User: The target is a thioesterase domain-containing protein from Rhodobacterales: MTTRAAYPAFVALQTRWSDNDEYGHMNNAAYYQLFDTAVSNWQQDNGLIIRGPNATRFVVVENGCKYHRETGYPHPLQIGLRIPHIGRSSVRFDLGLFQDDQDTPCATGFFAMVHVGDTGQSAPLPDPVRAIFQRLATPA

The starting binder is an antibody Fv: VH: EVQLQESGPGLAKPSQTLSLTCSVTGSSITSGIWNWIRKFPGNKLEYMGYIEYSGSAYYNPSLKSQISITRDTSKNHYYLQLNSVTTEDTATYYCARDGVRLILLDVWGTGTTVTVSS VL: DIVLTQSPASLPVSLGQRATISCRASKSDSGGYEIIVHWYQQKPGQPPKPLIYLTSSLASGVPARFSGSGSGTDFTLNIHPVEEEDAATYYCQHDGYTVWTFGGGTKLEIK

This is the structural model for those sequences.
Amino acid sequence: MTTRAAYPAFVALQTRWSDNDEYGHMNNAAYYQLFDTAVSNWQQDNGLIIRGPNATRFVVVENGCKYHRETGYPHPLQIGLRIPHIGRSSVRFDLGLFQDDQDTPCATGFFAMVHVGDTGQSAPLPDPVRAIFQRLATPA
Amino acid sequence: EVQLQESGPGLAKPSQTLSLTCSVTGSSITSGIWNWIRKFPGNKLEYMGYIEYSGSAYYNPSLKSQISITRDTSKNHYYLQLNSVTTEDTATYYCARDGVRLILLDVWGTGTTVTVSS
Amino acid sequence: DIVLTQSPASLPVSLGQRATISCRASKSDSGGYEIIVHWYQQKPGQPPKPLIYLTSSLASGVPARFSGSGSGTDFTLNIHPVEEEDAATYYCQHDGYTVWTFGGGTKLEIK
């Protein structure tokens, strides 16, 4: 089981009433939204331009989520991030969703993404962007 | 439909410069990543390098003293130049493009065989 | 450089049986990153074609009888059931921070 120690970085996020389904548990779509927000927030906080004409653009080529424990509104959450793989044009984020001070995640997920140029074609990761992602190198 | 076709001399002598052309149809080489790969006798593959949409090139470090990859955007061609060839450069040479949403080489040319012998 | 060792070099198999091809990396990628591999199929007289990307994802148009798996330094391509049209040479390719390298190839033959 992955623990908090597996993640070199964390992003704190709030839940909302609308994140829960009719049974009081977090909607499956909300997990992907929280993970996507955490990746985006981390990127911006670390100097990536992710919007506008000078943005480093990515498309998701694969993602997934495993659910281990229920969570939802009104709990504050922390999303752990690590990057287990960087390719020529690609990056994989592994993510863990943690409630409160729990050491084991409520959910784990991943996003495999490809950098694309202005025409939507794959493009090599620029060296400055690669250097930013290397800050999240997975512990051996 | 994107198509790539290699052309080259077929035969070269040691110490010569090998020059190959990849002719591209169905897509502009000013978009994407355009690669060279070679297959030696015995079926071993070696990644040689690329030229990307902006015109910047990358070379396999093992080849960097010999190799040059350039392009002519008006002809929609890109080129491989390999200096000071030896018999060890005998191979089938392929050009190939990176996939748009795939992170591998999705379209390859048919290959052109070059024999280096005296 | 990361050396990919494929085994076996030649794999005779009967129609309908399972073919298993191994690809082993000599080390992890630079900086401690995980290895991922892509797989290509090359039939005689044809260029290589993509088969599997990101270790386990099927390329477009590839039938479900193909599957990829692996982690660490050990990767596997599986074909079940083997069909006549699967006779080809299969290559794994490492994708990562360091220069791309290919396995030595595995020739699948229908006996």

Where do they meet?

Model: Mainly along two target stretches, Pro84 to Ser90 and Thr119 to Pro124. Target Arg88 forms a salt bridge with VH Asp98 and hydrogen bonds with VH Asn35 and VH Tyr47. Binder residues carry VH or VL throughout, numbered sequentially along each chain; unprefixed residues are the target's. Every structure and binding verdict here is computed, and none has been checked by experiment.

User: Each step is judged against the baseline, the best design so far. Is binding lost with VL Y33T?

Model: No, it's predicted to improve. VL Tyr33, in CDR-L1, lies against His85, Ile86 and Ala137. Threonine keeps all three and adds Pro84, while VL Asp95 gains a hydrogen bond to the Arg88 backbone. The smaller side chain may let the loops settle closer together. This becomes the baseline.

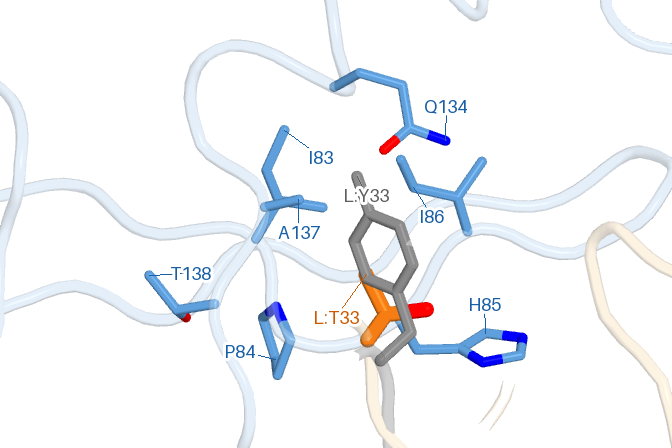
VL Y33T beside target Pro84, His85, Ile86 and Ala137, with the old side chain gray, the new one orange and target residues blue. In every panel, a dashed line is a polar contact in that particular model; some don't hold up in repeat predictions, and the text doesn't count them.

User: Give a verdict on VL I36V/L54F/Y97W: tighter, looser, or same binding?

Model: Tighter, as modelled. VL Val36 keeps the isoleucine's contact with His85. In CDR-L2, VL Leu54 only grazes Glu62 and Ala112, whereas phenylalanine rests on Ser90 and Ala112. In CDR-L3, VL Trp97 retains the tyrosine's contact with Arg130 and also reaches Gln134. VH Ile33 picks up Arg88 too. Larger aromatic faces plausibly cover more surface, though no swap can be credited alone. All three carry forward.

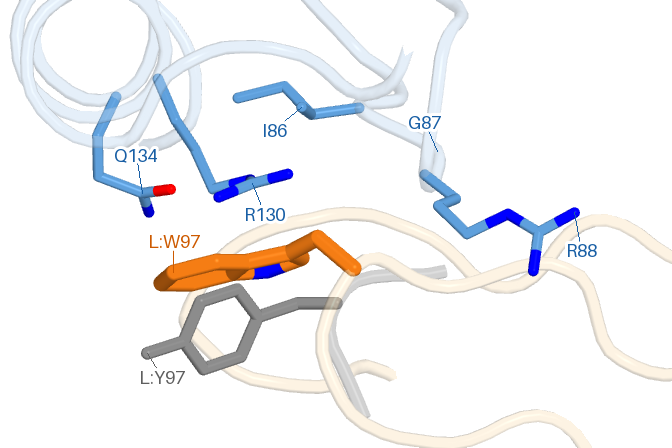
VL Y97W with target Ile86, Arg88, Arg130 and Gln134.

User: Say whether VH E52Q hurts or helps binding to the target.

Model: Neither, by prediction. Glutamate and glutamine both lean on Pro124 from CDR-H2, which suggests that this contact needs no charge. Elsewhere, VH Ser31 loses touch with Gln121 and VH Arg101 loses a hydrogen bond to the Val60 backbone, at no evident cost. The baseline stays.

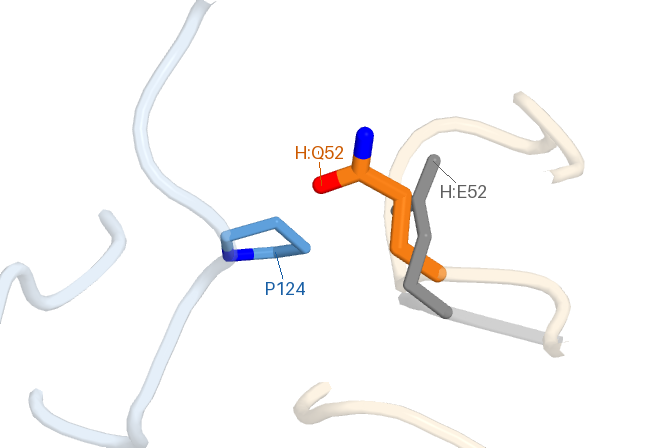
VH E52Q next to target Pro124.

User: Does VH S27W/E52Q/I103V gain or lose affinity compared with the baseline?

Model: It gains predicted affinity. VH Ser27 in CDR-H1 has no lasting contact, but tryptophan reaches Gln121. VH Gln52 stays on Pro124, and the shorter VH Val103 in CDR-H3 eases away from Ser90 and Val114. Nearby, VH Arg101 bonds to the Gly120 backbone instead of Val60's, and the backbones of VH Arg101 and VH Leu102 both hydrogen-bond to Ser122. VH Ser31 gives up packing against Thr119 and Gln121.

Since VH E52Q is neutral alone, the other two are likelier contributors, perhaps by seating the loops better along this stretch. All three join the baseline.

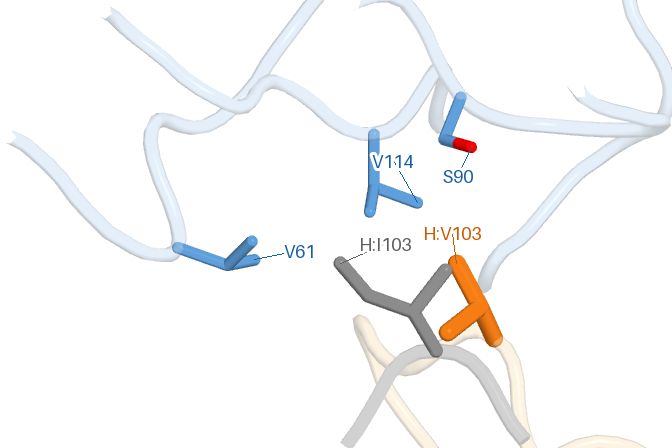
VH I103V near target Val61, Ser90 and Val114.

User: Evaluate VL W100I: better binder, worse binder, or equivalent?

Model: A worse binder, the prediction says. Both residues touch Arg88 from CDR-L3, but a broad indole ring probably supports arginine better than a small branched chain can. VL Phe54 also loses Val61, while VH Ser31 regains packing on Thr119. The tryptophan stays.

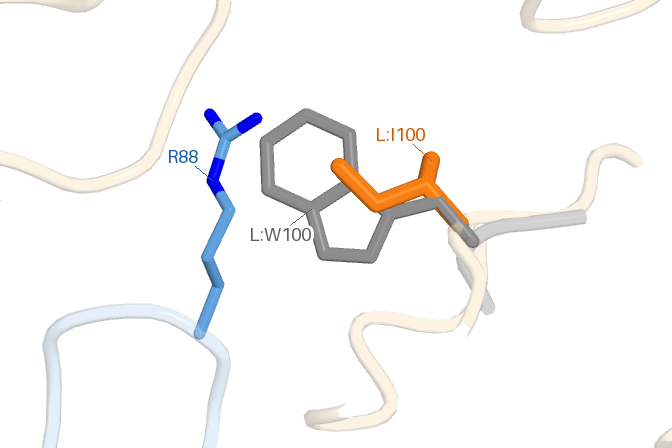
VL W100I against target Arg88.

User: Is binding lost with VH I33P?

Model: No, it's predicted to be preserved. VH Ile33 in CDR-H1 touches Arg88, Ser122, Ala123 and Pro124. Proline keeps the last two, and its backbone hydrogen-bonds to Gln121, which also gains bonds from VH Trp27, VH Ser31 and VH Asp98. In exchange, the bonds from VH Ser31 to Thr119 and VH Arg101 to Gly120 disappear, as does VH Gln52's contact with Pro124. The trade appears even, and the baseline is unchanged.

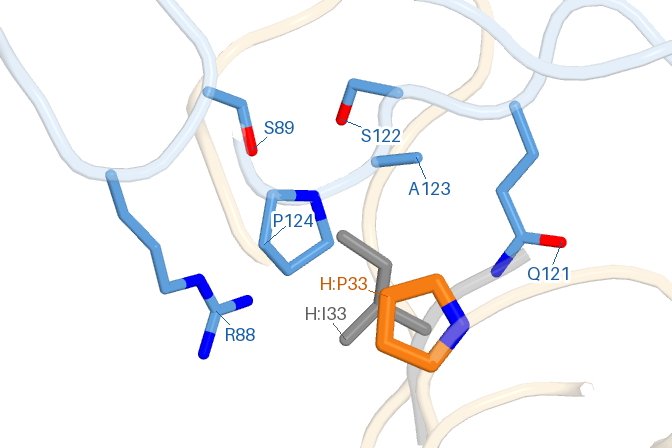
VH I33P with target Arg88 and Gln121 to Pro124.

User: And VL G96S: tighter, looser, or the same?

Model: About the same, as computed. VL Gly96 in CDR-L3 skims His85 to Arg88 and Arg130; serine skims just Ile86 to Arg88. It adds no firm contact, and VH Arg101 loses its bond to Gly120. Glycine remains.

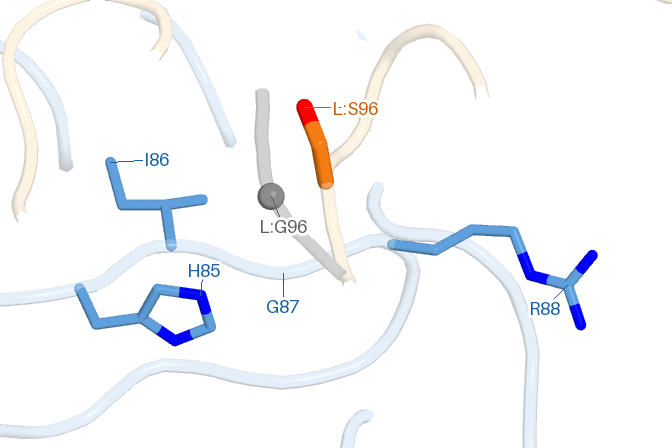
VL G96S alongside target His85 to Arg88.

User: Does VH W27L/I33Y with VL V36Y hurt or help?

Model: It hurts predicted binding badly. The variant has no reliable modelled placement, so there are no new contacts to read. The swaps remove the ring on Gln121 and put bulky tyrosines where compact residues meet Ser122 to Pro124 and His85. Crowding is plausible, but the blame can't be assigned to one swap. None is kept.

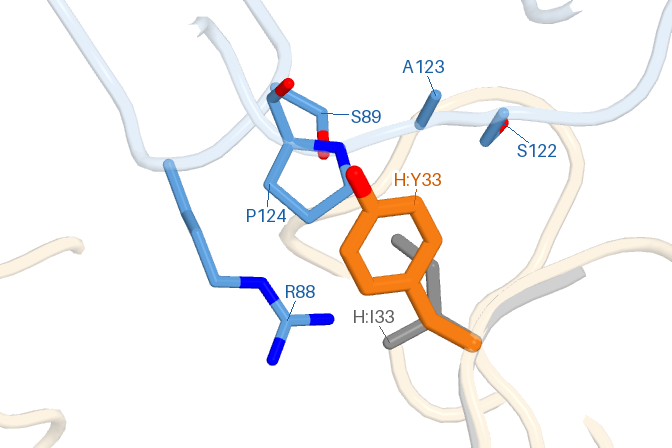
VH I33Y laid onto the earlier design's pose, near target Arg88 and Ser122 to Pro124.

User: Explain whether VH L102H/L105I with VL T98D gains or loses affinity.

Model: It's expected to gain affinity. VH His102 in CDR-H3 keeps the leucine's backbone bond to Ser122, and neither VH position 105 nor VL position 98 holds a steady contact before or after. The changes lie elsewhere: VL Thr33 hydrogen-bonds to the Ile86 backbone, VH Ser31 packs against Thr119, and VL Phe54 leaves Val61. The swapped residues' own contacts don't explain the gain, which may come from altered loop shape. This is the new baseline.

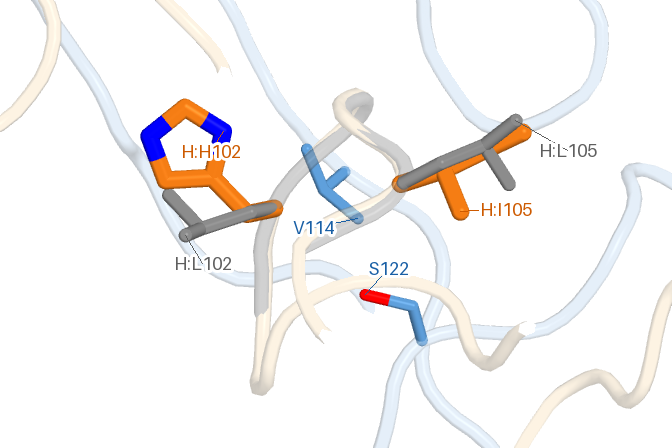
VH L102H/L105I with target Val114 and Ser122.

User: Is VH G32D/I33L with VL Y53R a better binder, a worse one, or equivalent?

Model: Worse, in the model. VH Gly32 only brushes Gln121 and Ser122; aspartate presses on Ser122 and bonds to its backbone. Framework VL Arg53 bonds to the Val61 backbone, which tyrosine merely approaches, and VH Val100 gains Val116 and Ser122.

However, VH Leu33 keeps only Ala123 and Pro124, dropping Arg88 and Ser122. The bonds from VH Ser31 to Thr119 and VH Gly99 to Ser122 break, and VH Arg101 leaves Val59. The new contacts seem to displace more useful ones, so the baseline stands.

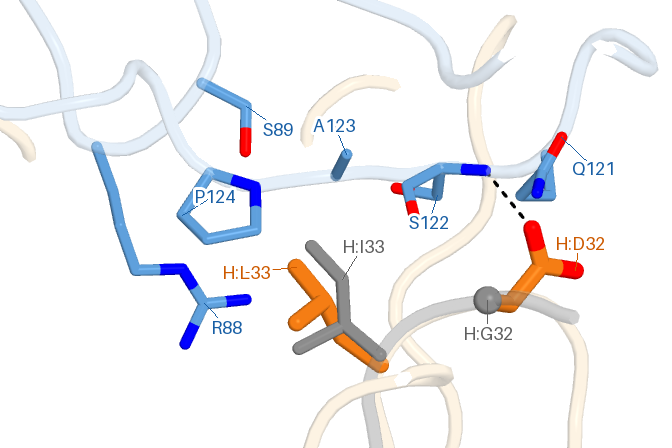
VH G32D/I33L beside target Arg88 and Gln121 to Pro124.

User: Is binding lost with VL G96A?

Model: Yes, predicted binding declines. Like glycine, alanine only skims His85 to Arg88, but neighboring VL Trp97 loses its packing on Ile86 and Gln134 and its backbone bond to Arg130. Serine is tolerated here, so size alone is no explanation; alanine may favor a slightly different loop shape. The swap is dropped.

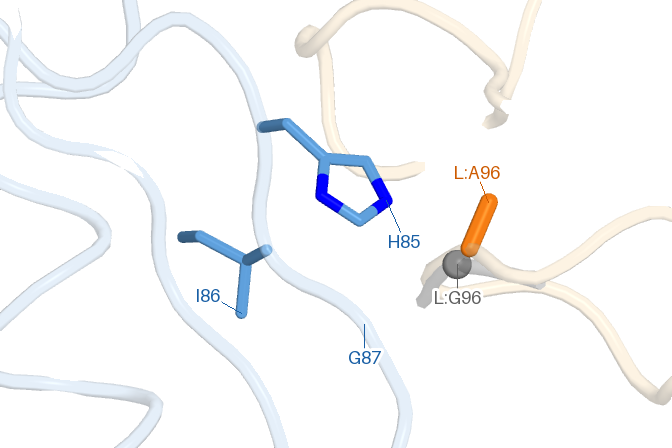
VL G96A near target His85, Ile86 and Gly87.

User: What is the verdict on VL S30T/T33I/Y53I?

Model: Much looser, by prediction. VL position 30 loses its faint contact with Gln134, as does VL position 53 with Val61 and Glu62. VL Ile33 still meets His85, Ile86 and Ala137, but loses Pro84 and, lacking a hydroxyl, the bond to Ile86's backbone. VL Gly31 loses its bond to Gln134, and VL Trp97 loses its Ile86 packing and Arg130 bond. A new salt bridge from VL Glu34 to Arg82 doesn't compensate. The missing hydroxyl is a reasonable suspect, though it isn't tested alone. The baseline holds.

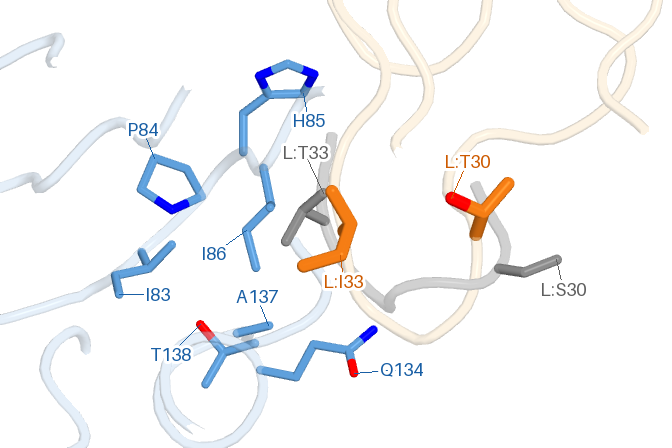
VL S30T/T33I with target Pro84 to Ile86, Gln134 and Ala137.

User: Say whether VL E34M/S57R/W97Y hurts or helps.

Model: It's predicted to hurt. VL Met34 keeps glutamate's packing and backbone pairing with Pro84, and adds His85 and Ala140. VL Arg57 replaces serine's hydrogen bond to Glu62 with a salt bridge and packing. But VL Tyr97 retains only packing on Arg130, surrendering the backbone bond there along with its packing on Ile86 and Gln134. VL Thr33 also loses its bond to Ile86. Those losses probably outweigh the additions, and nothing carries forward.

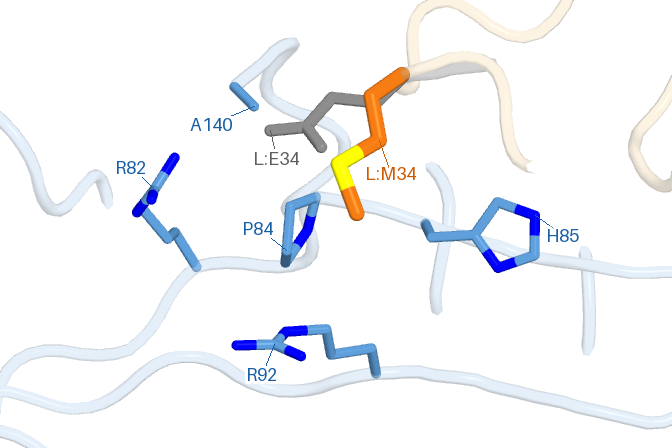
VL E34M among target Arg82, Pro84, His85 and Ala140.

User: Does VH I33K gain or lose affinity against the baseline?

Model: It loses a great deal of predicted affinity, and no dependable bound arrangement emerges. Isoleucine offers a nonpolar surface to Arg88, Ser122, Ala123 and Pro124. Lysine would likely bury a positive charge there, right beside the positive Arg88. Isoleucine stays.

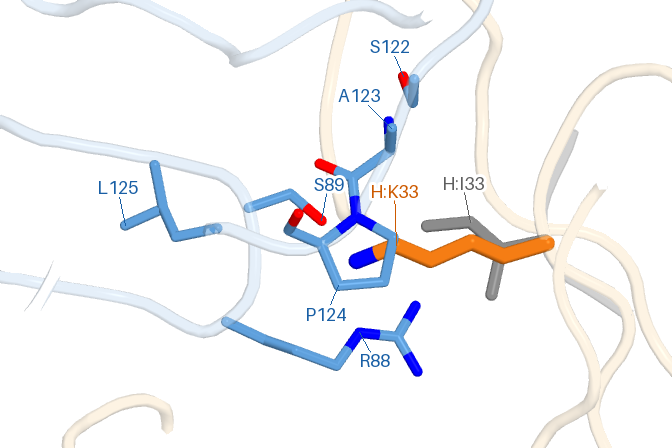
VH I33K laid onto the earlier design's pose, by target Arg88 and Ser122 to Leu125.

User: Which design is best overall?

Model: The one carrying VH S27W/E52Q/L102H/I103V/L105I and VL Y33T/I36V/L54F/Y97W/T98D. It is predicted to bind far better than the start, with a confidently modelled interface.

Its sequence is: VH: EVQLQESGPGLAKPSQTLSLTCSVTGWSITSGIWNWIRKFPGNKLEYMGYIQYSGSAYYNPSLKSQISITRDTSKNHYYLQLNSVTTEDTATYYCARDGVRHVLIDVWGTGTTVTVSS VL: DIVLTQSPASLPVSLGQRATISCRASKSDSGGTEIVVHWYQQKPGQPPKPLIYFTSSLASGVPARFSGSGSGTDFTLNIHPVEEEDAATYYCQHDGWDVWTFGGGTKLEIK

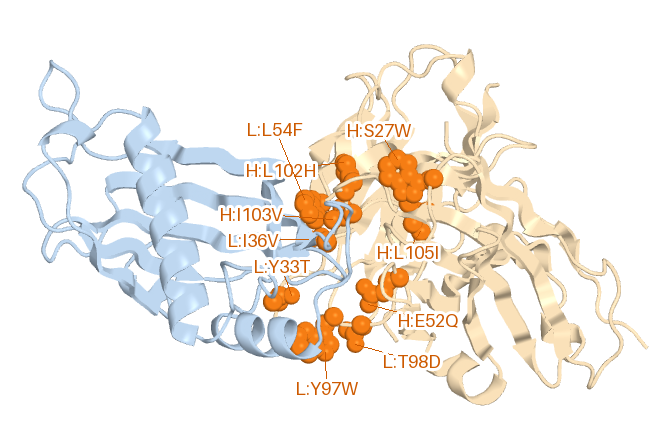
The whole final complex, with the target pale blue, the binder pale orange and side chains that differ from the start as orange spheres.

User: What does this target want from a binder?

Model: The predictions favor enclosing Arg88 with an acid at VH Asp98, hydrogen-bonding partners at VH Asn35 and VH Tyr47, and aromatic faces at VH Tyr50 and VL Trp100. Along Thr119 to Pro124, they favor backbone bonds from CDR-H3 and a compact nonpolar residue at VH position 33, either isoleucine or proline. Around Pro84 to Ile86, they favor small, hydroxyl-bearing VL Thr33, with VL Trp97 spanning Ile86, Arg130 and Gln134. VH Trp27 on Gln121 and VL Phe54 on Ser90 and Ala112 also look useful, though all three of those aromatics arrive in grouped swaps.

The predictions argue against lysine at VH position 33, alanine at VL position 96 and isoleucine at VL position 100. More tentatively, they disfavor bulky rings at VH position 33 or VL position 36, and new polar contacts that come at the expense of the existing backbone bonds and packing.